An arginine on one of the target's strands brings a long, positively charged side chain to a site otherwise rich in leucine and other hydrophobic residues. The target is a BrnT family toxin from Bifidobacterium, and the binder is a nanobody, numbered sequentially along its chain. Every structure and every effect on binding here is computed, not measured.

Target: MSDNPMRPIRVDERVHRRHPDVTEDDVRYAWSHIVRSMRRDGKAEPTQYLAVGVAPDGRLLEMLAIIDAGRGTWHVYHAMTAQRKALRELGLI

Starting nanobody: QVQLAETGGGLVQPGGARTLSCAASESIYRLVSIGWYRQAPGKPRELVAEISDDDKATYGDSLKGRFTISRDNAANTVNLQMNNLAPEDTALYYCNAKKIRGAYLRDYWGQGTQVTVSS

In silico complex, binder last:
């Protein structure tokens, strides 16, 4: 997320389907306003990234993303109102 | 709820230096970040410097390395050292703190302290 230049983002349609209170625009805004992010050091391929950003209404959104190397984009495949577990994982609480 | 008190403003000659201090009403370790913004008349408010609870400092693009933010844990303050001040640095300087409240990031602002650079 701290890379420069900023890589484009694709928001997975499942985000809004699963969380009707989270729109693609909310995710795009929060992605531009990240409070903290981390690379997860799991065994999963491709590497997963966890980020928490601020939506336009001030709500914290947790987001999970991978780099889609073929498209050169971030693919955000999960986003929802941030839960305590994600906030703790990032050291925000 | 978070109260912020700025000190250190005033009149300074070009090329001079000044330190601003911001005291917080609660432990700065409970804040996601604390720092400084400024606003000159007719201009938008801009980031000057902020320091996060993991001690990462971020600076505004226009400062050209002349400003340094630091945390004083014993005093529970954050300080802004400003060097080589120029008339374009004249502004109202605000302390800002960000704190997580539930699922929201809340901003808190001080009243501001005026720094005026004039010959």
């Amino acid at each position: 997320m701290s890379d420069n230049p900023m890589r484009p983002i694709r928001v997975d349609e499942r985000v809004h389907r699963r969380h009707p209170d989270v729109t693609e625009d909310d995710v795009r805004y929060a992605w531009s306003h990240i409070v903290r992010s981390m690379r997860r050091d799991g065994k999963a391929e491709p590497t997963q990234y966890l980020a928490v950003g601020v939506a336009p209404d001030g709500r914290l959104l947790e987001m999970l993303a991978i780099i889609d190397a073929g498209r050169g984009t971030w693919h955000v495949y999960h986003a929802m109102t941030a839960q305590r577990k994600a906030l703790r994982e990032l050291g925000l609480i | 709820q978070v109260q912020l008190a700025e000190t250190g403003g005033g009149l300074v000659q070009p090329g001079g230096a000044r330190t601003l201090s911001c005291a917080a009403s609660e432990s700065i370790y409970r804040l996601v970040s604390i720092g400084w913004y400024r606003q000159a008349p007719g201009k938008p408010r801009e980031l000057v410097a902020e320091i996060s609870d993991d001690d990462k400092a971020t600076y505004g693009d226009s400062l050209k390395g002349r400003f340094t933010i630091s945390r004083d844990n014993a005093a529970n303050t954050v300080n802004l050292q400003m060097n080589n001040l120029a008339p374009e640095d004249t502004a109202l300087y605000y302390c800002n703190a960000k704190k997580i409240r539930g699922a929201y990031l809340r901003d808190y602002w001080g009243q501001g302290t005026q720094v005026t650079v004039s010959s």

The first trial puts alanine in place of the binder's Asp53, a CDR2 residue salt-bridged to target Arg36, and asparagine in place of Tyr104, a CDR3 residue resting on target Gly58 and Arg59. With these edits, affinity will probably drop sharply. No reliable pose emerges, and either the lost charge or the lost ring could be responsible.

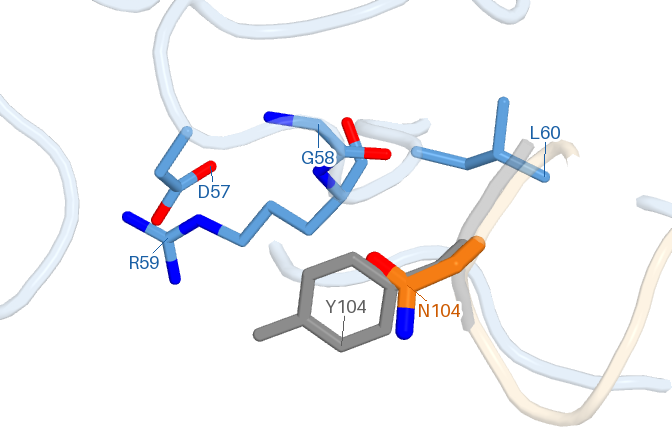
Asparagine (orange) in place of Tyr104 (gray), beside target Gly58 and Arg59 (blue). The close-ups each come from a single predicted structure, whose polar contacts are dashed; some don't hold up in repeat predictions, and the text doesn't count them.

Next comes glycine in place of both Ser52, which grazes target Arg36 from CDR2, and Tyr104. The predicted outcome for engagement is a large loss. The pose is again uncertain. Both trials remove the ring, which casts suspicion on position 104 without isolating it.

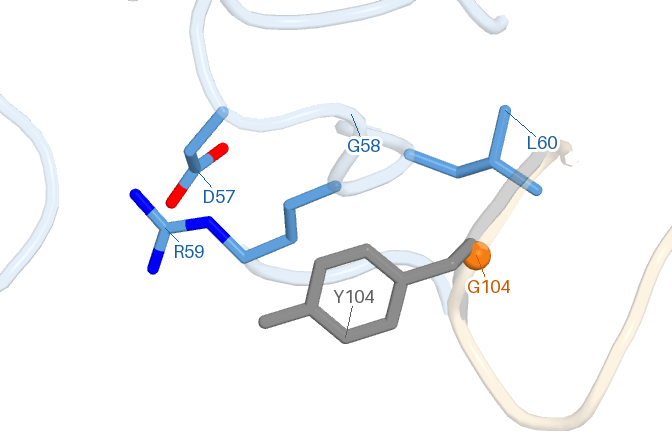
Glycine in place of Tyr104 near target Gly58 and Arg59, with the variant laid onto the earlier pose.

Now leucine goes in place of Asp54, which brushes target Arg36, and valine in place of Ile100, which reaches from CDR3 to target Leu60, Leu87, Leu92 and Ile93. After these edits, the modelled binder holds on more tightly, and it becomes the running best. Leu54 lies against Arg36, plausibly using the arginine's hydrocarbon stem, while Val100 keeps Leu60 and Ile93. This trial cannot divide the credit.

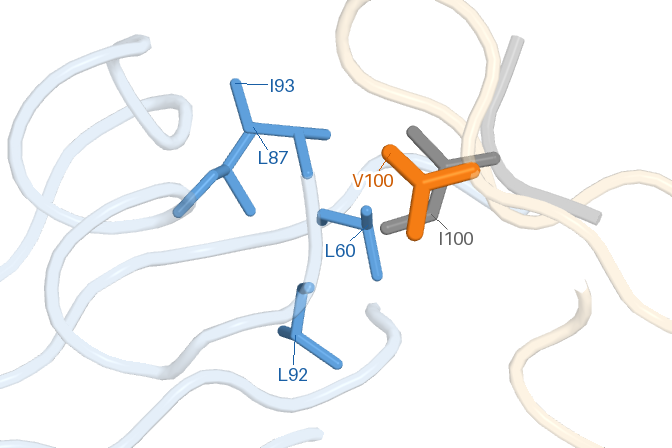
Valine in place of Ile100, among target Leu60, Leu87, Leu92 and Ile93.

The following trial has asparagine in place of Asp53, the salt-bridge partner, and isoleucine in place of CDR3's Leu105, now only skimming target Val35, Val54, Gly58 and Leu60. Given these edits, the variant is expected to surpass the running best, and both are kept. Asn53 hydrogen-bonds to Arg36 and rests against it, while Ile105 settles on Leu60. A negative charge at 53 is apparently dispensable.

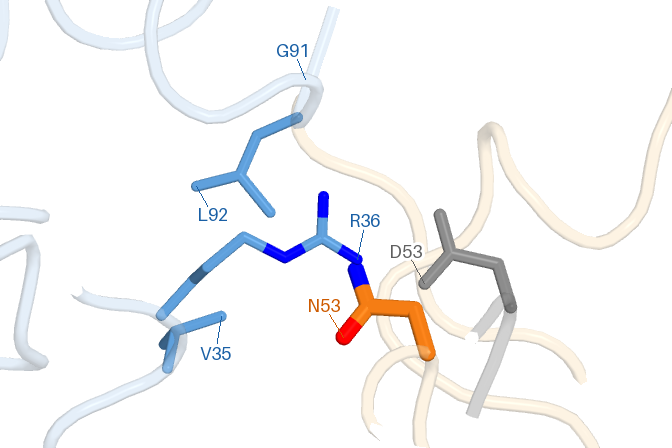
Asparagine in place of Asp53, near target Val35, Arg36, Gly91 and Leu92.

Consider serine in place of CDR3's Gly102, which lightly touches target Leu87, with threonine in place of Ile105, which sits on target Leu60. Affinity will probably fall steeply. There is no dependable pose from which to read the cause.

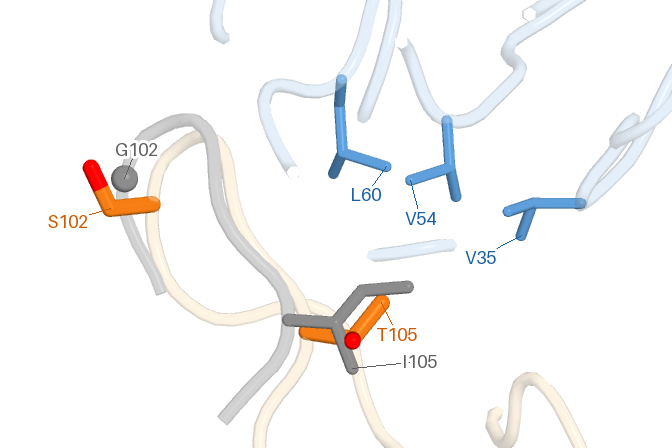
Threonine in place of Ile105 and serine in place of Gly102, with target Val35, Val54 and Leu60.

Threonine in place of Ile105 is then tried alone. The computed outcome is a large loss. Thr105 hardly reaches target Leu60, and Asn53 loses its hydrogen bond to target Arg36, although the binder's Tyr29 gains one involving backbone. A smaller, polar side chain seems ill suited to this hydrophobic surface. It could explain the preceding loss by itself, leaving serine at 102 unjudged.

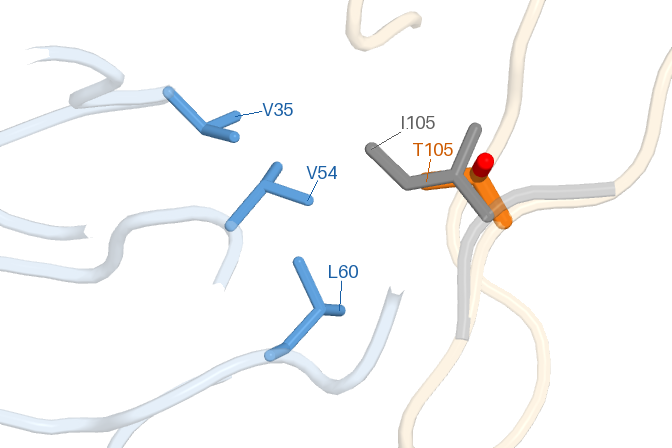
Threonine in place of Ile105, facing target Val35, Val54 and Leu60.

Glutamate next goes in place of Arg101, a CDR3 residue with no lasting target contact. After this edit, the binder is predicted to hold on more tightly, giving a new running best. Glu101 has no steady partner either, so contacts do not explain the gain. Longer-range attraction to the site's arginines is one possibility.

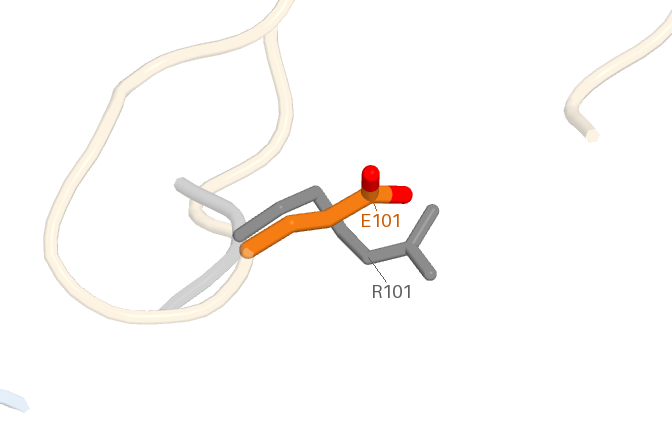
Glutamate in place of Arg101, with no target residue close enough to draw.

Isoleucine returns in place of Val100, which at this point touches target Leu60, Leu92 and Ile93. Given this edit, the variant is expected to fall short of the running best. Ile100 keeps those neighbors and adds Leu87, so wider contact need not mean a better fit. Perhaps the extra carbon crowds the cluster.

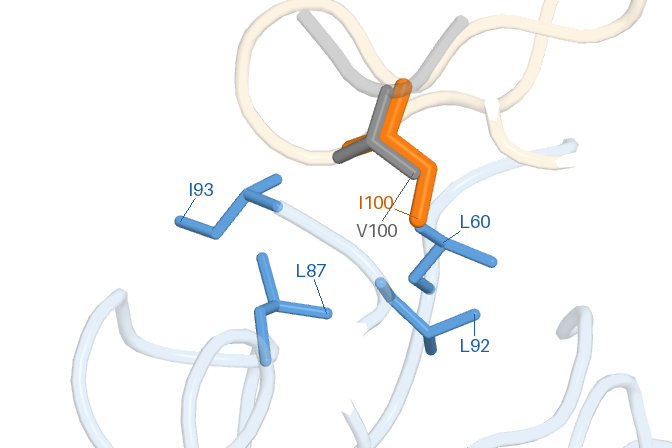
Isoleucine in place of Val100, among target Leu60, Leu87, Leu92 and Ile93.

The same isoleucine in place of Val100 is now paired with leucine in place of Ile105, which lies on target Val35 and Leu60. Affinity will probably stay about the same, and the running best stands. Ile100 again adds Leu87, while Leu105 only grazes Val35 and Leu60. Since Ile100 alone is a predicted loss, the leucine seems to offset it.

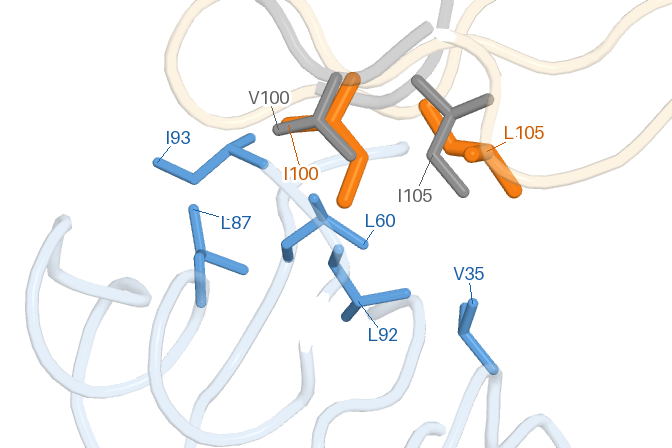
Isoleucine in place of Val100 and leucine in place of Ile105, with target Val35, Leu60, Leu87, Leu92 and Ile93.

Valine is tried in place of Tyr104, whose ring covers target Gly58 and Arg59. The predicted outcome for engagement is a large loss, with no trustworthy pose. This isolates position 104. Glycine leaves the target's backbone exposed, and a flat ring can probably cover it and the adjoining arginine as a short, branched side chain cannot.

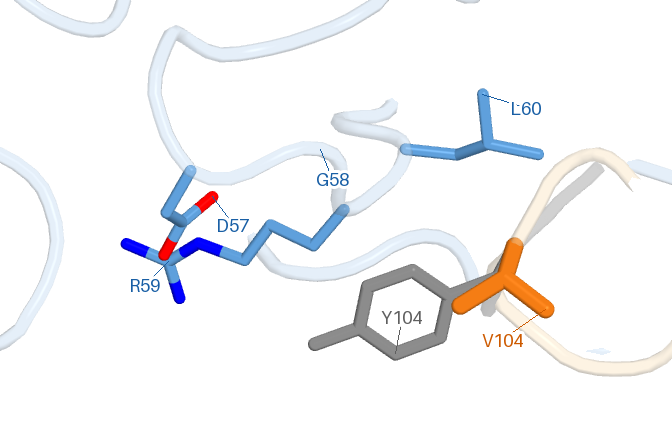
Valine in place of Tyr104, beside target Gly58 and Arg59.

Isoleucine in place of Tyr104 brings a longer aliphatic side chain to the same target residues. After this edit, the modelled binder holds on far more loosely than the running best. Again no pose is secure, suggesting that hydrophobicity cannot stand in for the ring's shape.

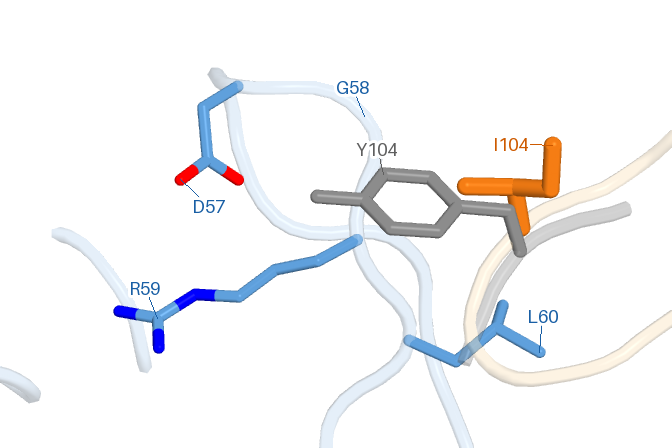
Isoleucine in place of Tyr104, beside target Gly58 and Arg59.

Threonine now goes in place of Val32, a CDR1 residue against target Leu92, and tyrosine in place of Leu54, which rests on target Arg36. Given these edits, the variant is expected to fall far short of the running best. Thr32 trades Leu92 for a backbone hydrogen bond with Arg36, and Tyr54 still lies on that arginine. Lost hydrophobic contact or added bulk could be the cause.

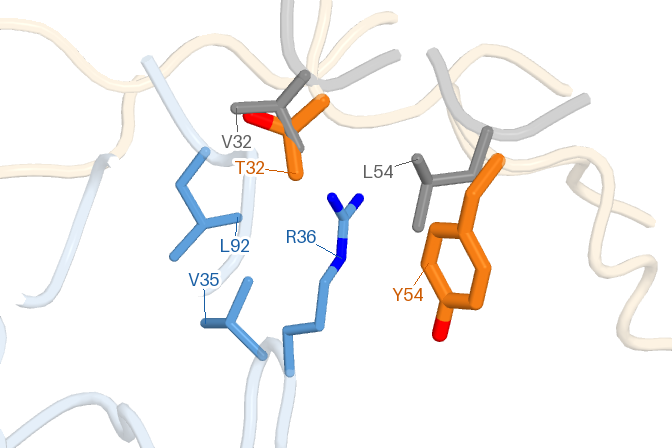
Threonine in place of Val32 and tyrosine in place of Leu54, near target Val35, Arg36 and Leu92.

Take arginine in place of Ala103, whose backbone in CDR3 hydrogen-bonds to that of target Leu60. Affinity will probably decrease. Arg103 retains the bond and also reaches target Thr81, so the contacts do not account for the loss. Positive charge may be unwelcome in this loop, which would agree with the result at 101.

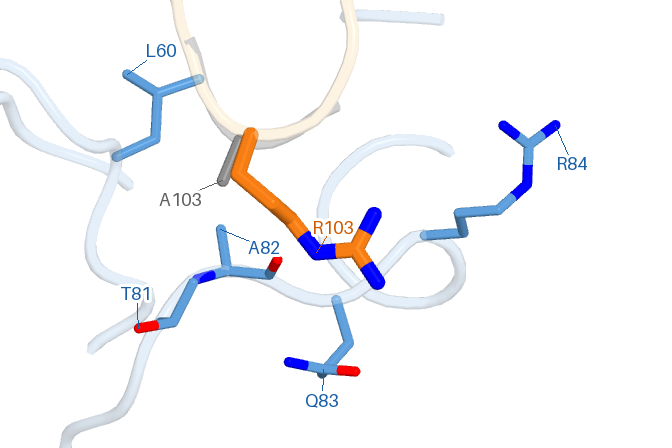
Arginine in place of Ala103, near target Leu60, Thr81 and Arg84.

Tryptophan then goes in place of Ser52, which just touches target Arg36. The computed outcome is a loss. Trp52 finds no steady partner, and the interface rearranges. The binder's Tyr29 and Leu31 gain backbone hydrogen bonds with Arg36, and Val32 moves from target Leu92 to target Val35. Meanwhile Ile105 leaves Val35, and Asn53 loses a hydrogen bond to the backbone of target Gly91. The bulky ring probably pushes the binder into a poorer position.

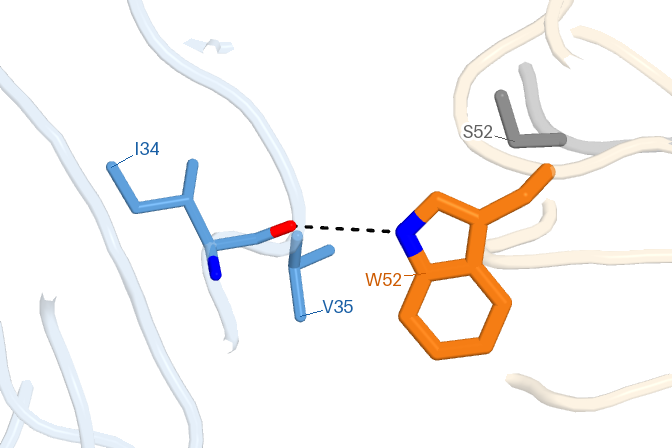
Tryptophan in place of Ser52 near target Ile34 and Val35, with the old binder laid onto the new pose.

Phenylalanine in place of Tyr104 removes only the hydroxyl from the ring over target Gly58 and Arg59. After this edit, the binder is predicted to hold on more loosely, though the drop is smaller than with valine or isoleucine. Phe104 keeps both contacts. The ring appears to do much of the work, with the hydroxyl adding something the contacts do not reveal.

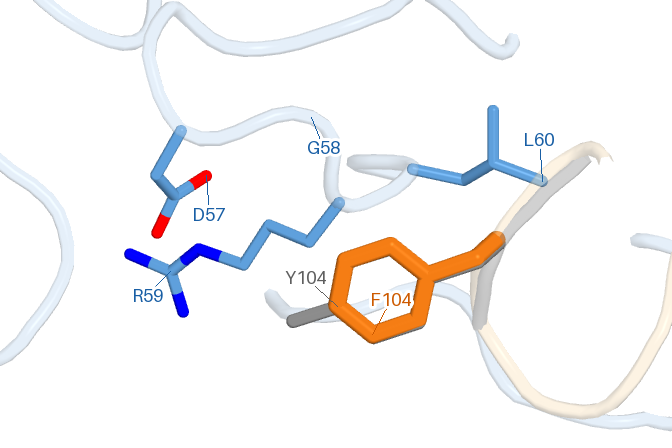
Phenylalanine in place of Tyr104, beside target Gly58 and Arg59.

Leucine in place of Ile105, which touches target Val35 and Leu60, is now tried alone. Given this edit, the variant is expected to surpass the running best, and it is kept. Leu105 rests on Val35. Its branch lies farther from the backbone and may fit better, though the contacts do not show why. The result hints that asparagine drove the earlier gain shared by Asn53 and Ile105.

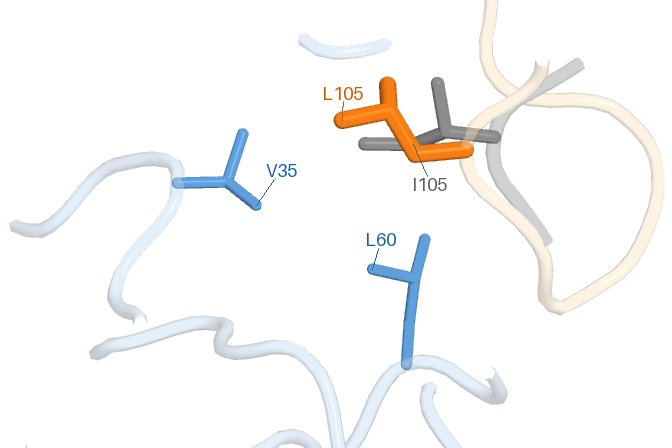
Leucine in place of Ile105, beside target Val35 and Leu60.

This design is the overall best, with a confidently modelled interface and far better predicted binding than the start. It carries Asn53, Leu54, Val100 and Glu101, with position 105 back at its original leucine.

Final nanobody: QVQLAETGGGLVQPGGARTLSCAASESIYRLVSIGWYRQAPGKPRELVAEISNLDKATYGDSLKGRFTISRDNAANTVNLQMNNLAPEDTALYYCNAKKVEGAYLRDYWGQGTQVTVSS

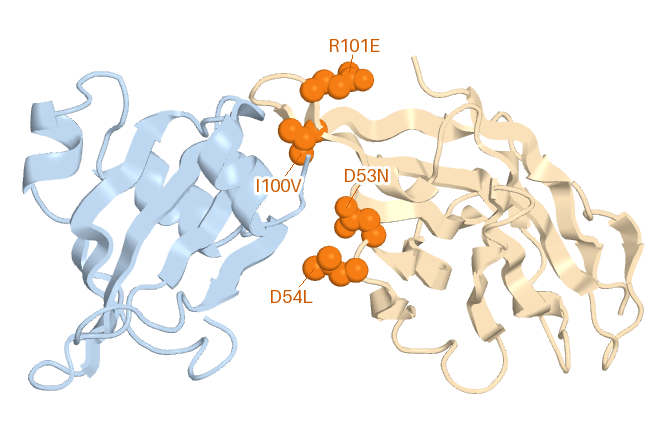
The final complex, with the target pale blue, the binder pale orange and side chains that differ from the start as orange spheres.

The predictions favor a binder whose CDR3 lays tyrosine at 104 over target Gly58 and Arg59, with a small residue at 103 pairing backbones with target Leu60. They prefer valine to isoleucine at 100, against target Leu60, Leu87, Leu92 and Ile93, along with leucine at 105 on target Val35 and glutamate over arginine at 101. Around target Arg36, the favored design uses a hydrogen-bonding asparagine at 53 and leucine at 54, while its Val32 covers target Leu92. The predictions argue against losing the ring at 104, threonine at 105, arginine at 103, tryptophan at 52, and the pairing of threonine at 32 with tyrosine at 54.